# Shaping a nanobody against Croceitalea FeoA

The target is a FeoA family protein from Croceitalea, or possibly one domain of it: MATVAELKKGQKGIIKEFSDAFLPIKLLELGCLPGNMVELVQVAPLKDPIYINVNGSHISIRRSVAAQIELDIIEDTPVL

The starting binder is a nanobody of 118 residues: EVQLQESGGGLVQAGGSLRLSCAASGSLTNVLMHGWYRQAPGKQREVVAVILSRGITSYVDSVKGRFTISRDNAKNTVYLQMNSLKPEDTAVYYCNVRFRGGGVYDEWGKGTLVTVSS

Computed backbone of the complex, before any changes:
């Protein structure tokens, strides 16, 4: 199961589901909804928090929160 | 094709209750979430409540404790129970279904007007 916490810098995923019984309302209001795209923009120097772009909104979250956001990771099509 | 029809809107006094219904016609596959949104005059449409495919619900702070979203899977119907209504709840309420096929798609209802008089 891939989550936002497993993204690498510049990698994108589509939010699939949440592993916690409760979705934090702040994330909902910022657009962390199933079907929206998320991109890892940057990781803080101490590797937490992480900085993400959710559907055009830039927010920082703790890795523990990111681990609750399940994704389908978007992979680039290989060019040979 | 999926079509959504809201019902249950109307005029109610502050402190009153209404129950909105959203009936889906057509085939719904790979549903990610259902939601209720609202748009007050001169404002952008905002999320009110969502229910995810696993049954997780979430509400904006302004309605938490007063509104309840629920789903009847047998009827393909989603409800919004609105209690302790306030004049600031006045808006057109829209039902939304988000689902995944070859991409991510949203379907919207036409909306139902809720007016809360002081």

Residues are numbered sequentially along each chain, without an antibody numbering scheme. On the target, the site runs from strand residues Glu17 and Phe18, through a loop spanning Ser19 to Leu23, to a helix bearing Ile25, Leu28 and Glu29. Target Leu33, Pro34, Gly35 and Asn36 form a neighbouring patch, and Glu70 adds negative charge near Glu17. The nanobody's CDR2 covers the strand and loop, while CDR1 and CDR3 meet the patch around target Pro34.

All structures and binding changes here are computational predictions, not laboratory observations. At each step, a script makes a few swaps in the working design, the best so far, and the variant is compared with it.

## CDR2 and CDR3 against the target's loops

The first step, Leu52Pro + Ile56Gln + Ser58Gly + Arg100Lys, ranks lower than the start. Binder Leu52 and Ile56 originally share target Phe18, Ser58 hydrogen-bonds to the backbone of target Leu23, and Arg100 forms a salt bridge with target Asp72. The variant cannot be placed reliably on the target. Losing nonpolar cover while altering the backbone's flexibility may be too much for CDR2, and the starting design stays.

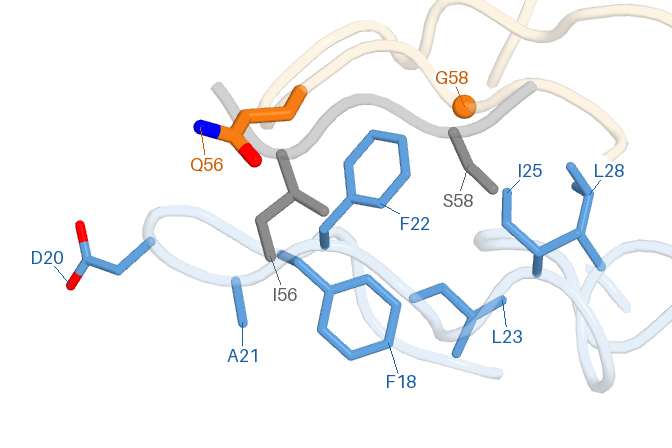
Ile56Gln and Ser58Gly near target Phe18, Ala21 and Leu23, with old side chains in gray, new ones in orange and target residues in blue. Dashes in these pictures mark polar contacts in a single prediction; only those that persist from model to model count as bonds in the text.

Ile56Leu + Val104Pro is predicted to strengthen binding. Binder residue 56 shifts from target Phe18, Ala21 and Phe22 to Leu23, while Pro104 rests on target Gly35 as valine did. Leucine branches farther from the backbone than isoleucine, and proline may stiffen CDR3, but neither effect is isolated. Both swaps enter the working design.

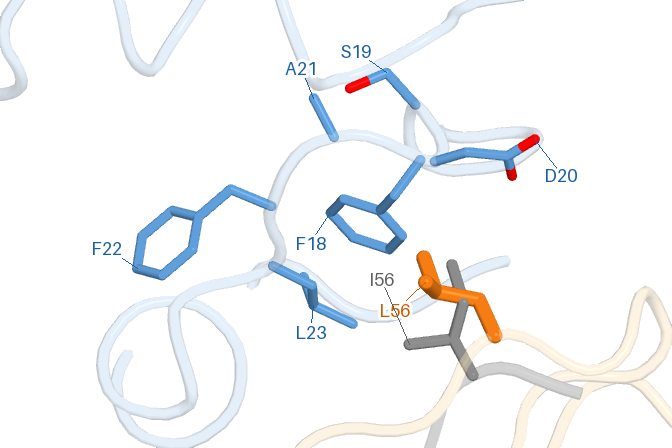
Ile56Leu beside the target stretch from Phe18 to Leu23.

## Around the acidic strand

Ser53Arg + Tyr59Leu ranks lower and is set aside. In the working design, binder Ser53 only grazes target Glu17, and Tyr59 only grazes target Ile25. Such faint contacts do not explain why the variant's placement becomes uncertain.

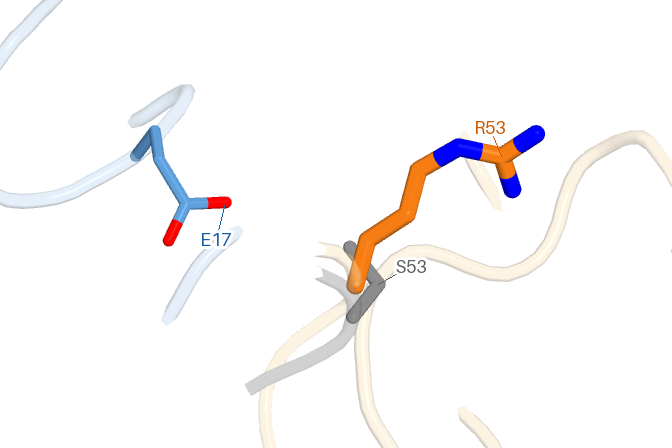
Ser53Arg next to target Glu17.

With Ser53Leu + Arg54Tyr, predicted binding weakens greatly, and the pair is dropped. Binder Arg54 lies along target Glu17 and forms a salt bridge with target Glu70. No trustworthy complex emerges for the variant, plausibly because tyrosine cannot supply the positive charge that suits this acidic spot.

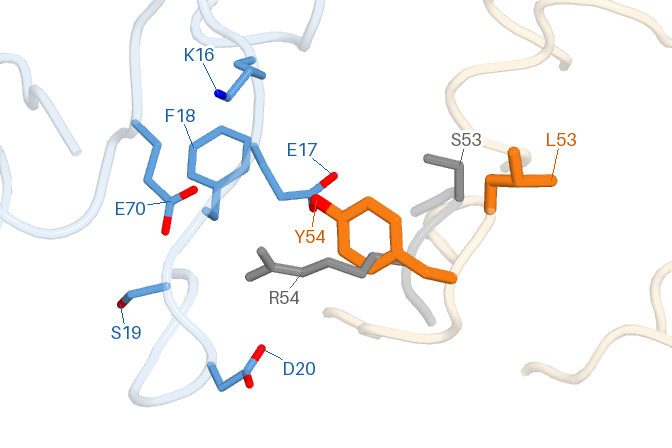
Ser53Leu and Arg54Tyr near target Glu17 and Glu70, with the variant overlaid on the earlier design's pose.

## Between the strand and the helix

His34Thr + Leu52Thr + Ser58Leu + Arg100Gln ranks far higher. Binder Ser58 had touched target Leu23 and hydrogen-bonded to its backbone. Leu58 gives up that bond and nestles among target Phe18, Ala21, Leu23, Ile25 and Leu28, a nonpolar hollow well suited to a greasy side chain. Binder Thr52 loses leucine's contact with target Leu23, but stays against Phe18 and Glu17 and hydrogen-bonds to the latter. The backbone of binder Arg54 now bonds to target Glu17 too.

Elsewhere, binder Met33 leaves target Leu33, and binder Leu56 leaves target Leu23, now lying against Phe18, Asp20 and Ala21. Binder residue 34 has no lasting contact before or after. Binder Arg100 had already lost its salt bridge, and Gln100 merely brushes target Gly35. The filled hollow and new hydrogen bonds are the likeliest sources of the gain, though the swaps cannot be credited separately. All four are carried forward.

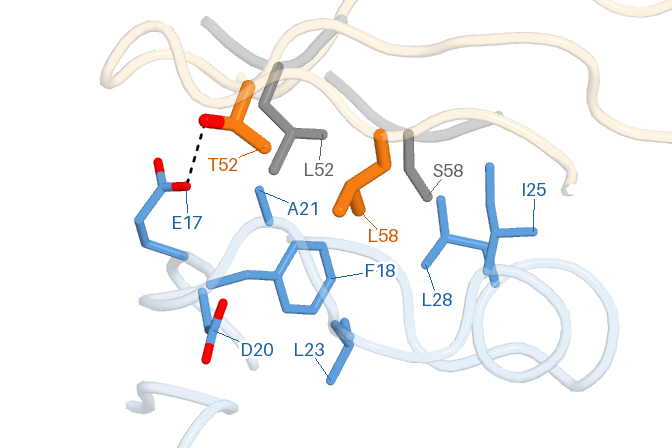
Ser58Leu and Leu52Thr among target Glu17, Phe18, Leu23, Ile25 and Leu28.

Next comes Ser53Glu + Leu58Trp, which ranks far lower. Binder Ser53 now hydrogen-bonds to target Glu17, so glutamate would bring like charges together, and tryptophan may be too bulky for the hollow that Leu58 fills. With no dependable pose, both explanations are inferences. The working design stands.

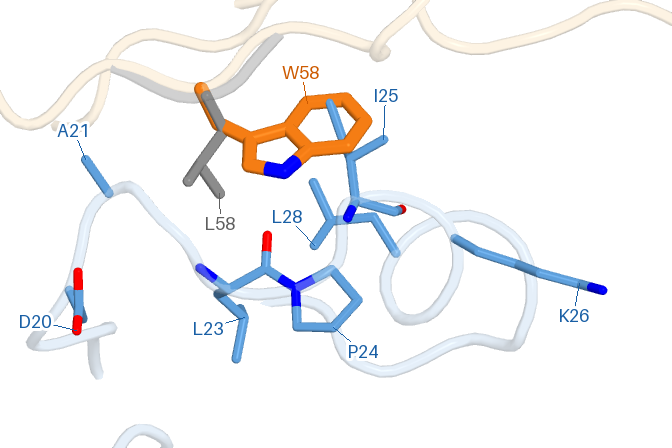
Leu58Trp near target Leu23, Ile25 and Leu28, superimposed on the earlier design's pose.

Ser53Tyr + Arg54Glu is predicted to weaken binding sharply and is discarded. It removes the serine that bonds to target Glu17 and reverses the charge of binder residue 54, the salt-bridge partner of target Glu70. The variant's position is unresolved, but repulsion from both glutamates is a reasonable suspect.

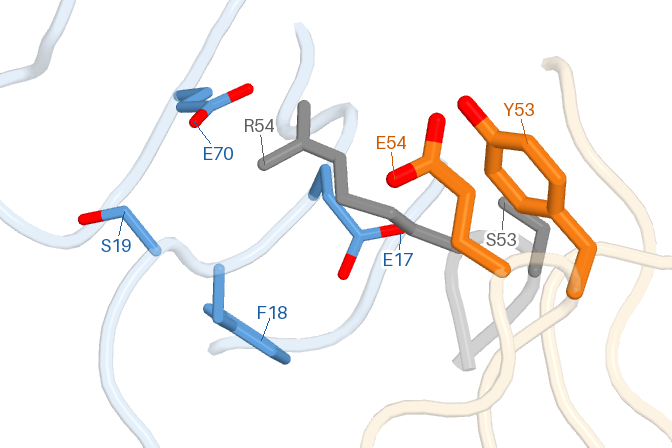
Ser53Tyr and Arg54Glu beside target Glu17 and Glu70, laid over the earlier design's pose.

## CDR1 and the Pro34 patch

Leu32Phe + Arg98Phe also ranks far lower. Binder Leu32 sits against target Pro34, while Arg98 leans on target Leu33 and hydrogen-bonds to both Asn36 and the Pro34 backbone. A phenylalanine side chain cannot make those bonds, which may be why no convincing complex forms. Neither swap is kept.

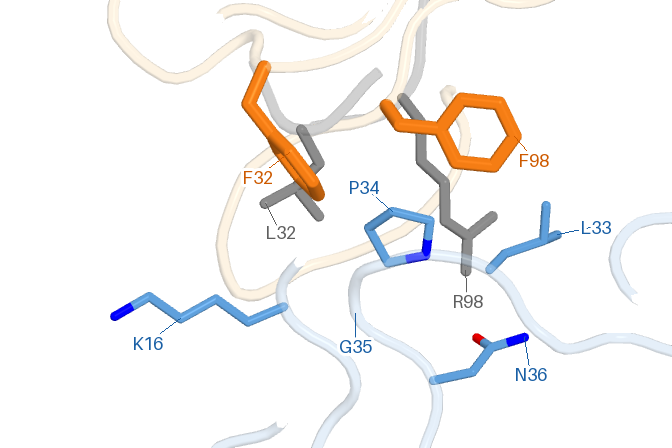
Arg98Phe and Leu32Phe around target Leu33, Pro34 and Asn36, placed on the earlier design's pose.

For Leu32Ile + Tyr59Arg, the prediction is much weaker binding, so the working design is unchanged. Isoleucine keeps the nonpolar character of binder Leu32 against target Pro34, and Tyr59 hardly reaches target Ile25. These contacts do little to explain the loss of a reliable pose, though the tyrosine might support the nanobody's own structure.

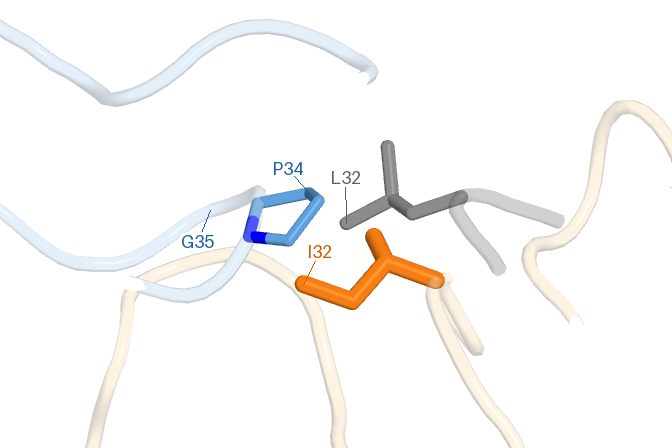
Leu32Ile beside target Pro34 and Gly35.

Met33Thr + Ser53His ranks about level with the working design and is not adopted. The shorter binder Thr33 keeps methionine's contact with target Pro34 but loses Leu28. Binder His53 bonds to target Glu17 through its backbone, suggesting that serine's hydroxyl is dispensable.

Nearby, binder Val47 moves from target Ile25 and Glu29 to Leu28, binder Val50 gains target Leu33, and binder Val60 gains target Glu29. A close approach between binder Glu46 and target Glu29, both negative, disappears. The gains and losses may simply cancel.

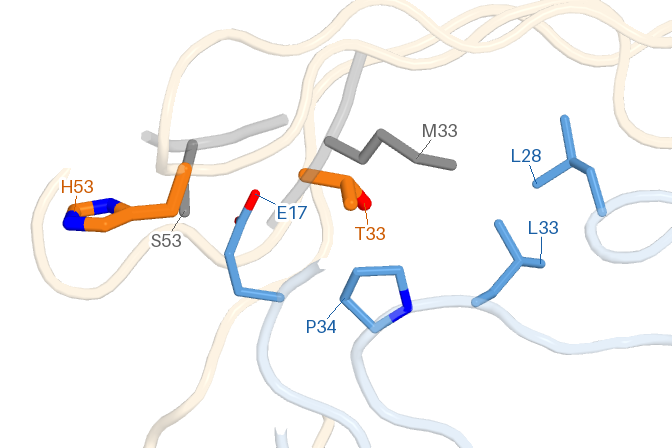
Met33Thr and Ser53His with target Glu17, Leu28, Leu33 and Pro34.

## The hollow and its neighbouring patches

Leu58Trp + Tyr59Ile falls far lower in the ranking and is left behind. Binder Leu58's fit between target Phe18 and the helix gives way to an uncertain pose. Tryptophan has now fared badly with two different partners, which points toward crowding, although losing Tyr59 from beside target Ile25 could contribute.

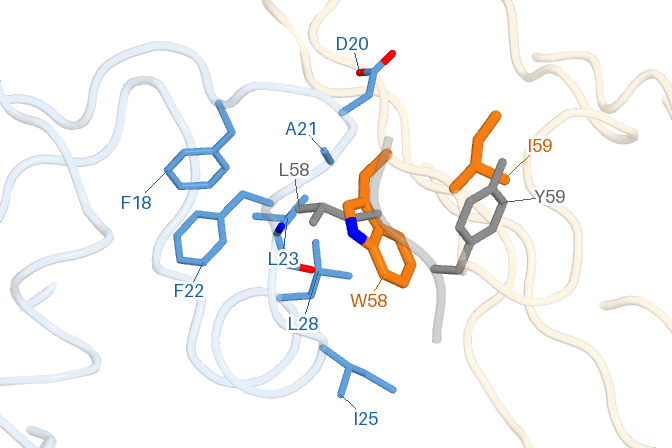
Leu58Trp and Tyr59Ile near target Phe18, Leu23, Ile25 and Leu28.

Leu32Thr + Arg98Lys is predicted to weaken binding greatly. Threonine offers target Pro34 less nonpolar surface than binder Leu32. Lysine keeps the charge of binder Arg98 but lacks its broad, flat tip, which can bond to target Asn36 and the Pro34 backbone at once. Charge alone may not suffice, though the variant has no credible pose to inspect. The working design stays.

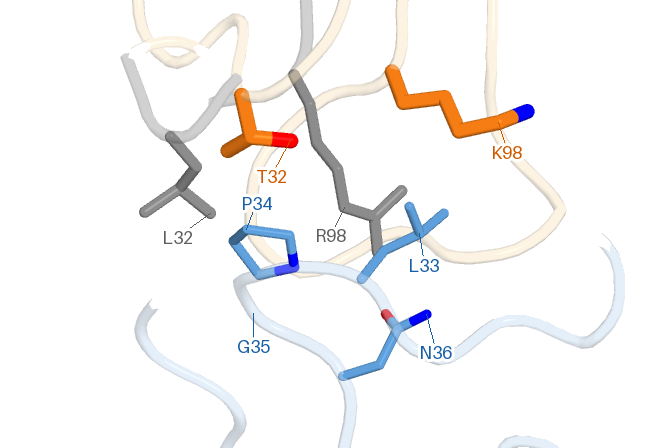
Arg98Lys and Leu32Thr beside target Leu33, Pro34, Gly35 and Asn36.

Leu32Ala + Leu56Pro ranks far lower and is not retained. Binder Ala32 still touches target Pro34, but Pro56 keeps only target Ala21, losing Phe18 and Asp20. Binder Thr52 comes away from target Glu17, and binder Arg54 trades its backbone bond to that glutamate for a salt bridge. Proline may be distorting CDR2 and so disturbing its neighbours' hydrogen bonds.

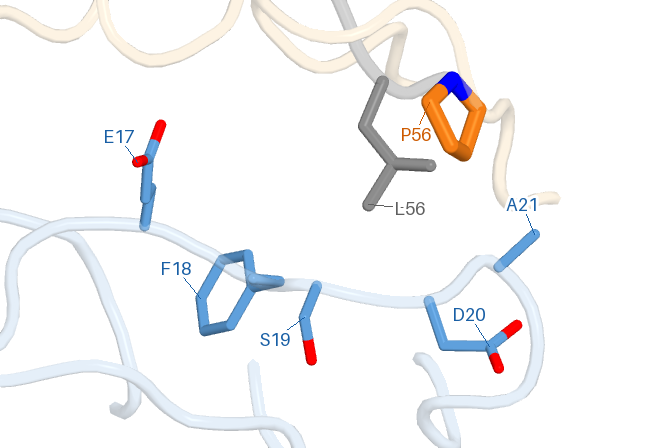
Leu56Pro beside the target stretch from Glu17 to Ala21.

Leu32Asn + Leu58Phe + Tyr59Met + Arg98Ser brings a large predicted loss of binding and is rejected. The swaps put a polar group by target Pro34 and a rigid ring in the hollow, remove the tyrosine near target Ile25, and shorten the side chain that reached target Asn36. No pose is dependable, and the blame cannot be divided.

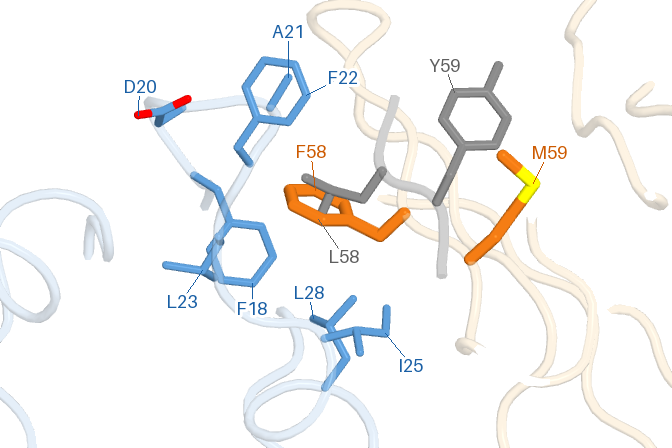
Leu58Phe and Tyr59Met near target Phe18, Ala21, Leu23 and Ile25.

## Along the Phe18 loop

Met33Phe + Leu56Asn + Leu58Ile + Pro104Thr ranks far lower, leaving the working design in place. Binder Ile58 keeps target Phe18 and Leu28 but loses Ala21, Leu23 and Ile25. Binder Asn56 exchanges leucine's packing for hydrogen bonds to target Glu17 and the Phe18 backbone. Binder Phe33 holds target Pro34 and trades Leu28 for Leu33, while Thr104 stays on target Gly35.

In the framework, binder Val47 again shifts to target Leu28, Asp61 meets target Ile25, and Glu46 moves away from target Glu29. Neither that relief nor the new hydrogen bonds appear to repay the lost nonpolar contact.

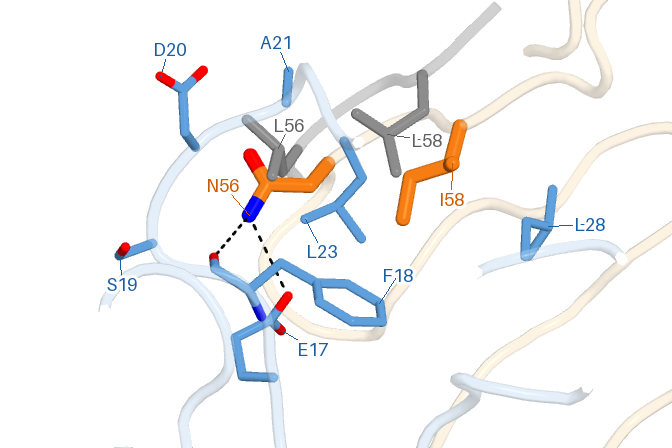
Leu58Ile and Leu56Asn with target Glu17, Phe18, Ala21, Leu23 and Leu28.

Predicted binding weakens with Leu56Tyr + Gln100Arg, so neither is kept. Binder Tyr56 retains leucine's partners and adds target Ser19. Binder residue 100 moves from skimming target Gly35 to skimming target Lys16, a like charge. Binder Met33 and Val50 gain target Leu33, and Val60 gains target Glu29, while Val47 loses the helix and Glu46 leaves Glu29. The contacts give no clear cause, but a wider reach at position 56 evidently guarantees nothing.

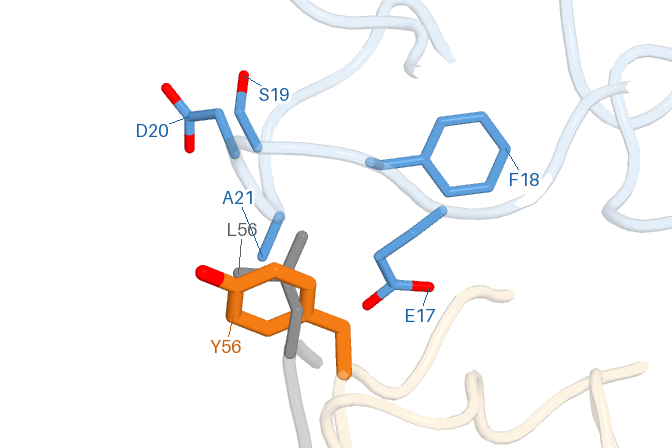
Leu56Tyr alongside target Phe18, Ser19, Asp20 and Ala21.

## Charged side chains on CDR2

Leu32Pro + Arg54His ranks far lower and goes no further. Histidine is shorter than arginine and mostly neutral, so it is unlikely to preserve binder Arg54's salt bridge to target Glu70. Proline may also reshape CDR1 where it meets target Pro34. The variant cannot be positioned with confidence.

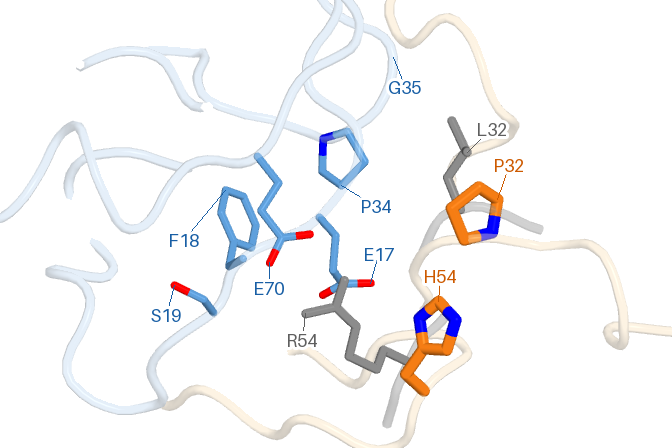
Arg54His and Leu32Pro near target Glu17, Glu70 and Pro34, overlaid on the earlier design's pose.

Thr57Arg + Leu58Glu is predicted to weaken binding severely and is also dropped. Binder Thr57 only brushes target Ala21, whereas Leu58 occupies the nonpolar hollow. Burying a negative charge there should be costly, making glutamate the likelier reason that no reliable pose is found.

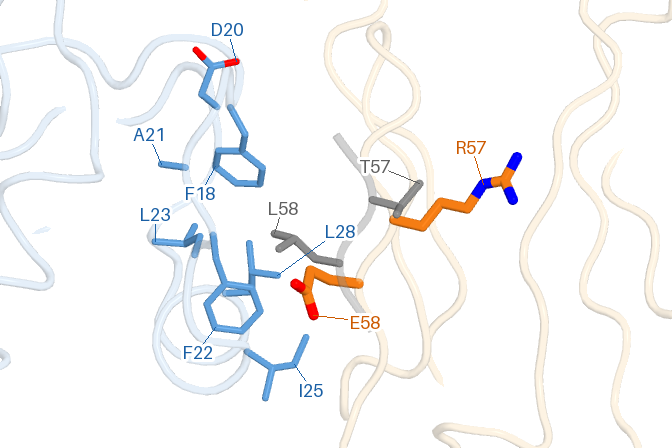
Leu58Glu and Thr57Arg near target Phe18, Ala21, Leu23 and Ile25.

Ser53Arg + Phe99Leu ranks higher, and both swaps join the working design. Binder Arg53 bonds to target Glu17 through its backbone, replacing serine's hydrogen bond, and binder Thr52 loses its packing against Glu17 while keeping its bond. Binder residue 99 has no lasting target contact either way.

Extra positive charge may suit the acidic strand, but no new salt bridge appears, so the contacts leave the gain unexplained. Ser53Arg ranked lower earlier alongside Tyr59Leu, which suggests that its partner swap or the surrounding design matters.

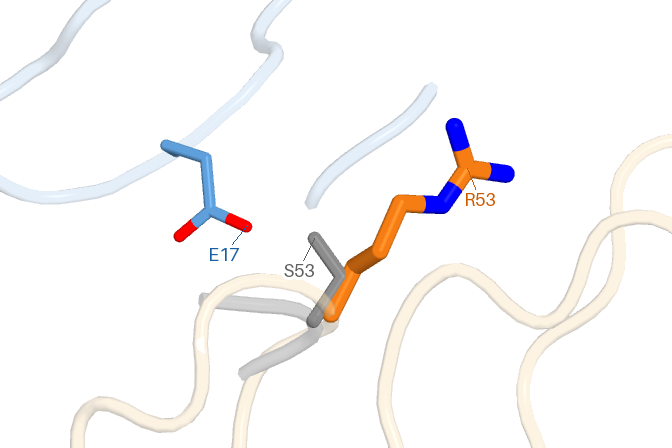
Ser53Arg beside target Glu17.

## The whole interface

The best design overall carries His34Thr + Leu52Thr + Ser53Arg + Ile56Leu + Ser58Leu + Phe99Leu + Arg100Gln + Val104Pro. It ranks far higher than the start, and its interface is predicted with confidence.

Its sequence is: EVQLQESGGGLVQAGGSLRLSCAASGSLTNVLMTGWYRQAPGKQREVVAVITRRGLTLYVDSVKGRFTISRDNAKNTVYLQMNSLKPEDTAVYYCNVRLQGGGPYDEWGKGTLVTVSS

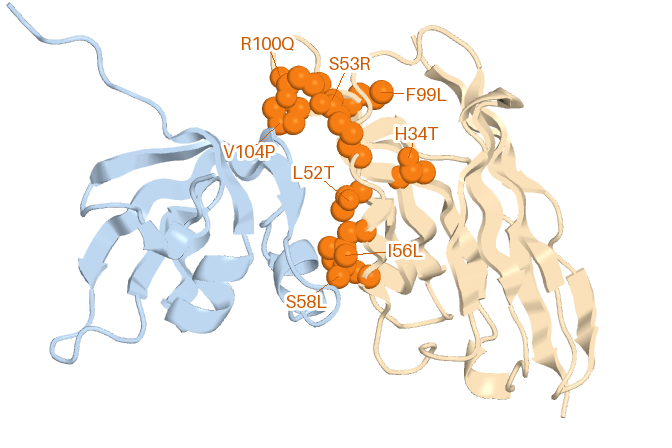
The whole final complex, with the target in pale blue, the binder in pale orange and side chains that differ from the start as orange spheres.

## What this target wants

No swap was tested alone, so these preferences are inferred from combinations. The predictions favor leucine at binder position 58, filling the hollow formed by target Phe18, Ala21, Leu23, Ile25 and Leu28. Variants with an aromatic ring, glutamate or even isoleucine there all rank far lower. Leucine is also favored at binder position 56, while binder Val47, Val50 and Val60 supply nonpolar contact with the target helix.

At target Glu17 and Glu70, the predictions favor hydrogen bonds and positive charge: threonine at binder position 52, arginine at 54, and a CDR2 backbone placed to bond with Glu17. Position 53 is more tolerant, accepting serine, histidine or arginine in the right setting. Around target Pro34, the favored binder residues are Leu32 for nonpolar contact and Arg98 for hydrogen bonds, supported by Met33 and by Pro104 on target Gly35.

The predictions argue against acidic side chains facing the target's glutamates, prolines in CDR2, and bulk or charge in the hollow. They also advise caution with binder Tyr59: it scarcely meets the target, yet every variant that replaces it ranks lower.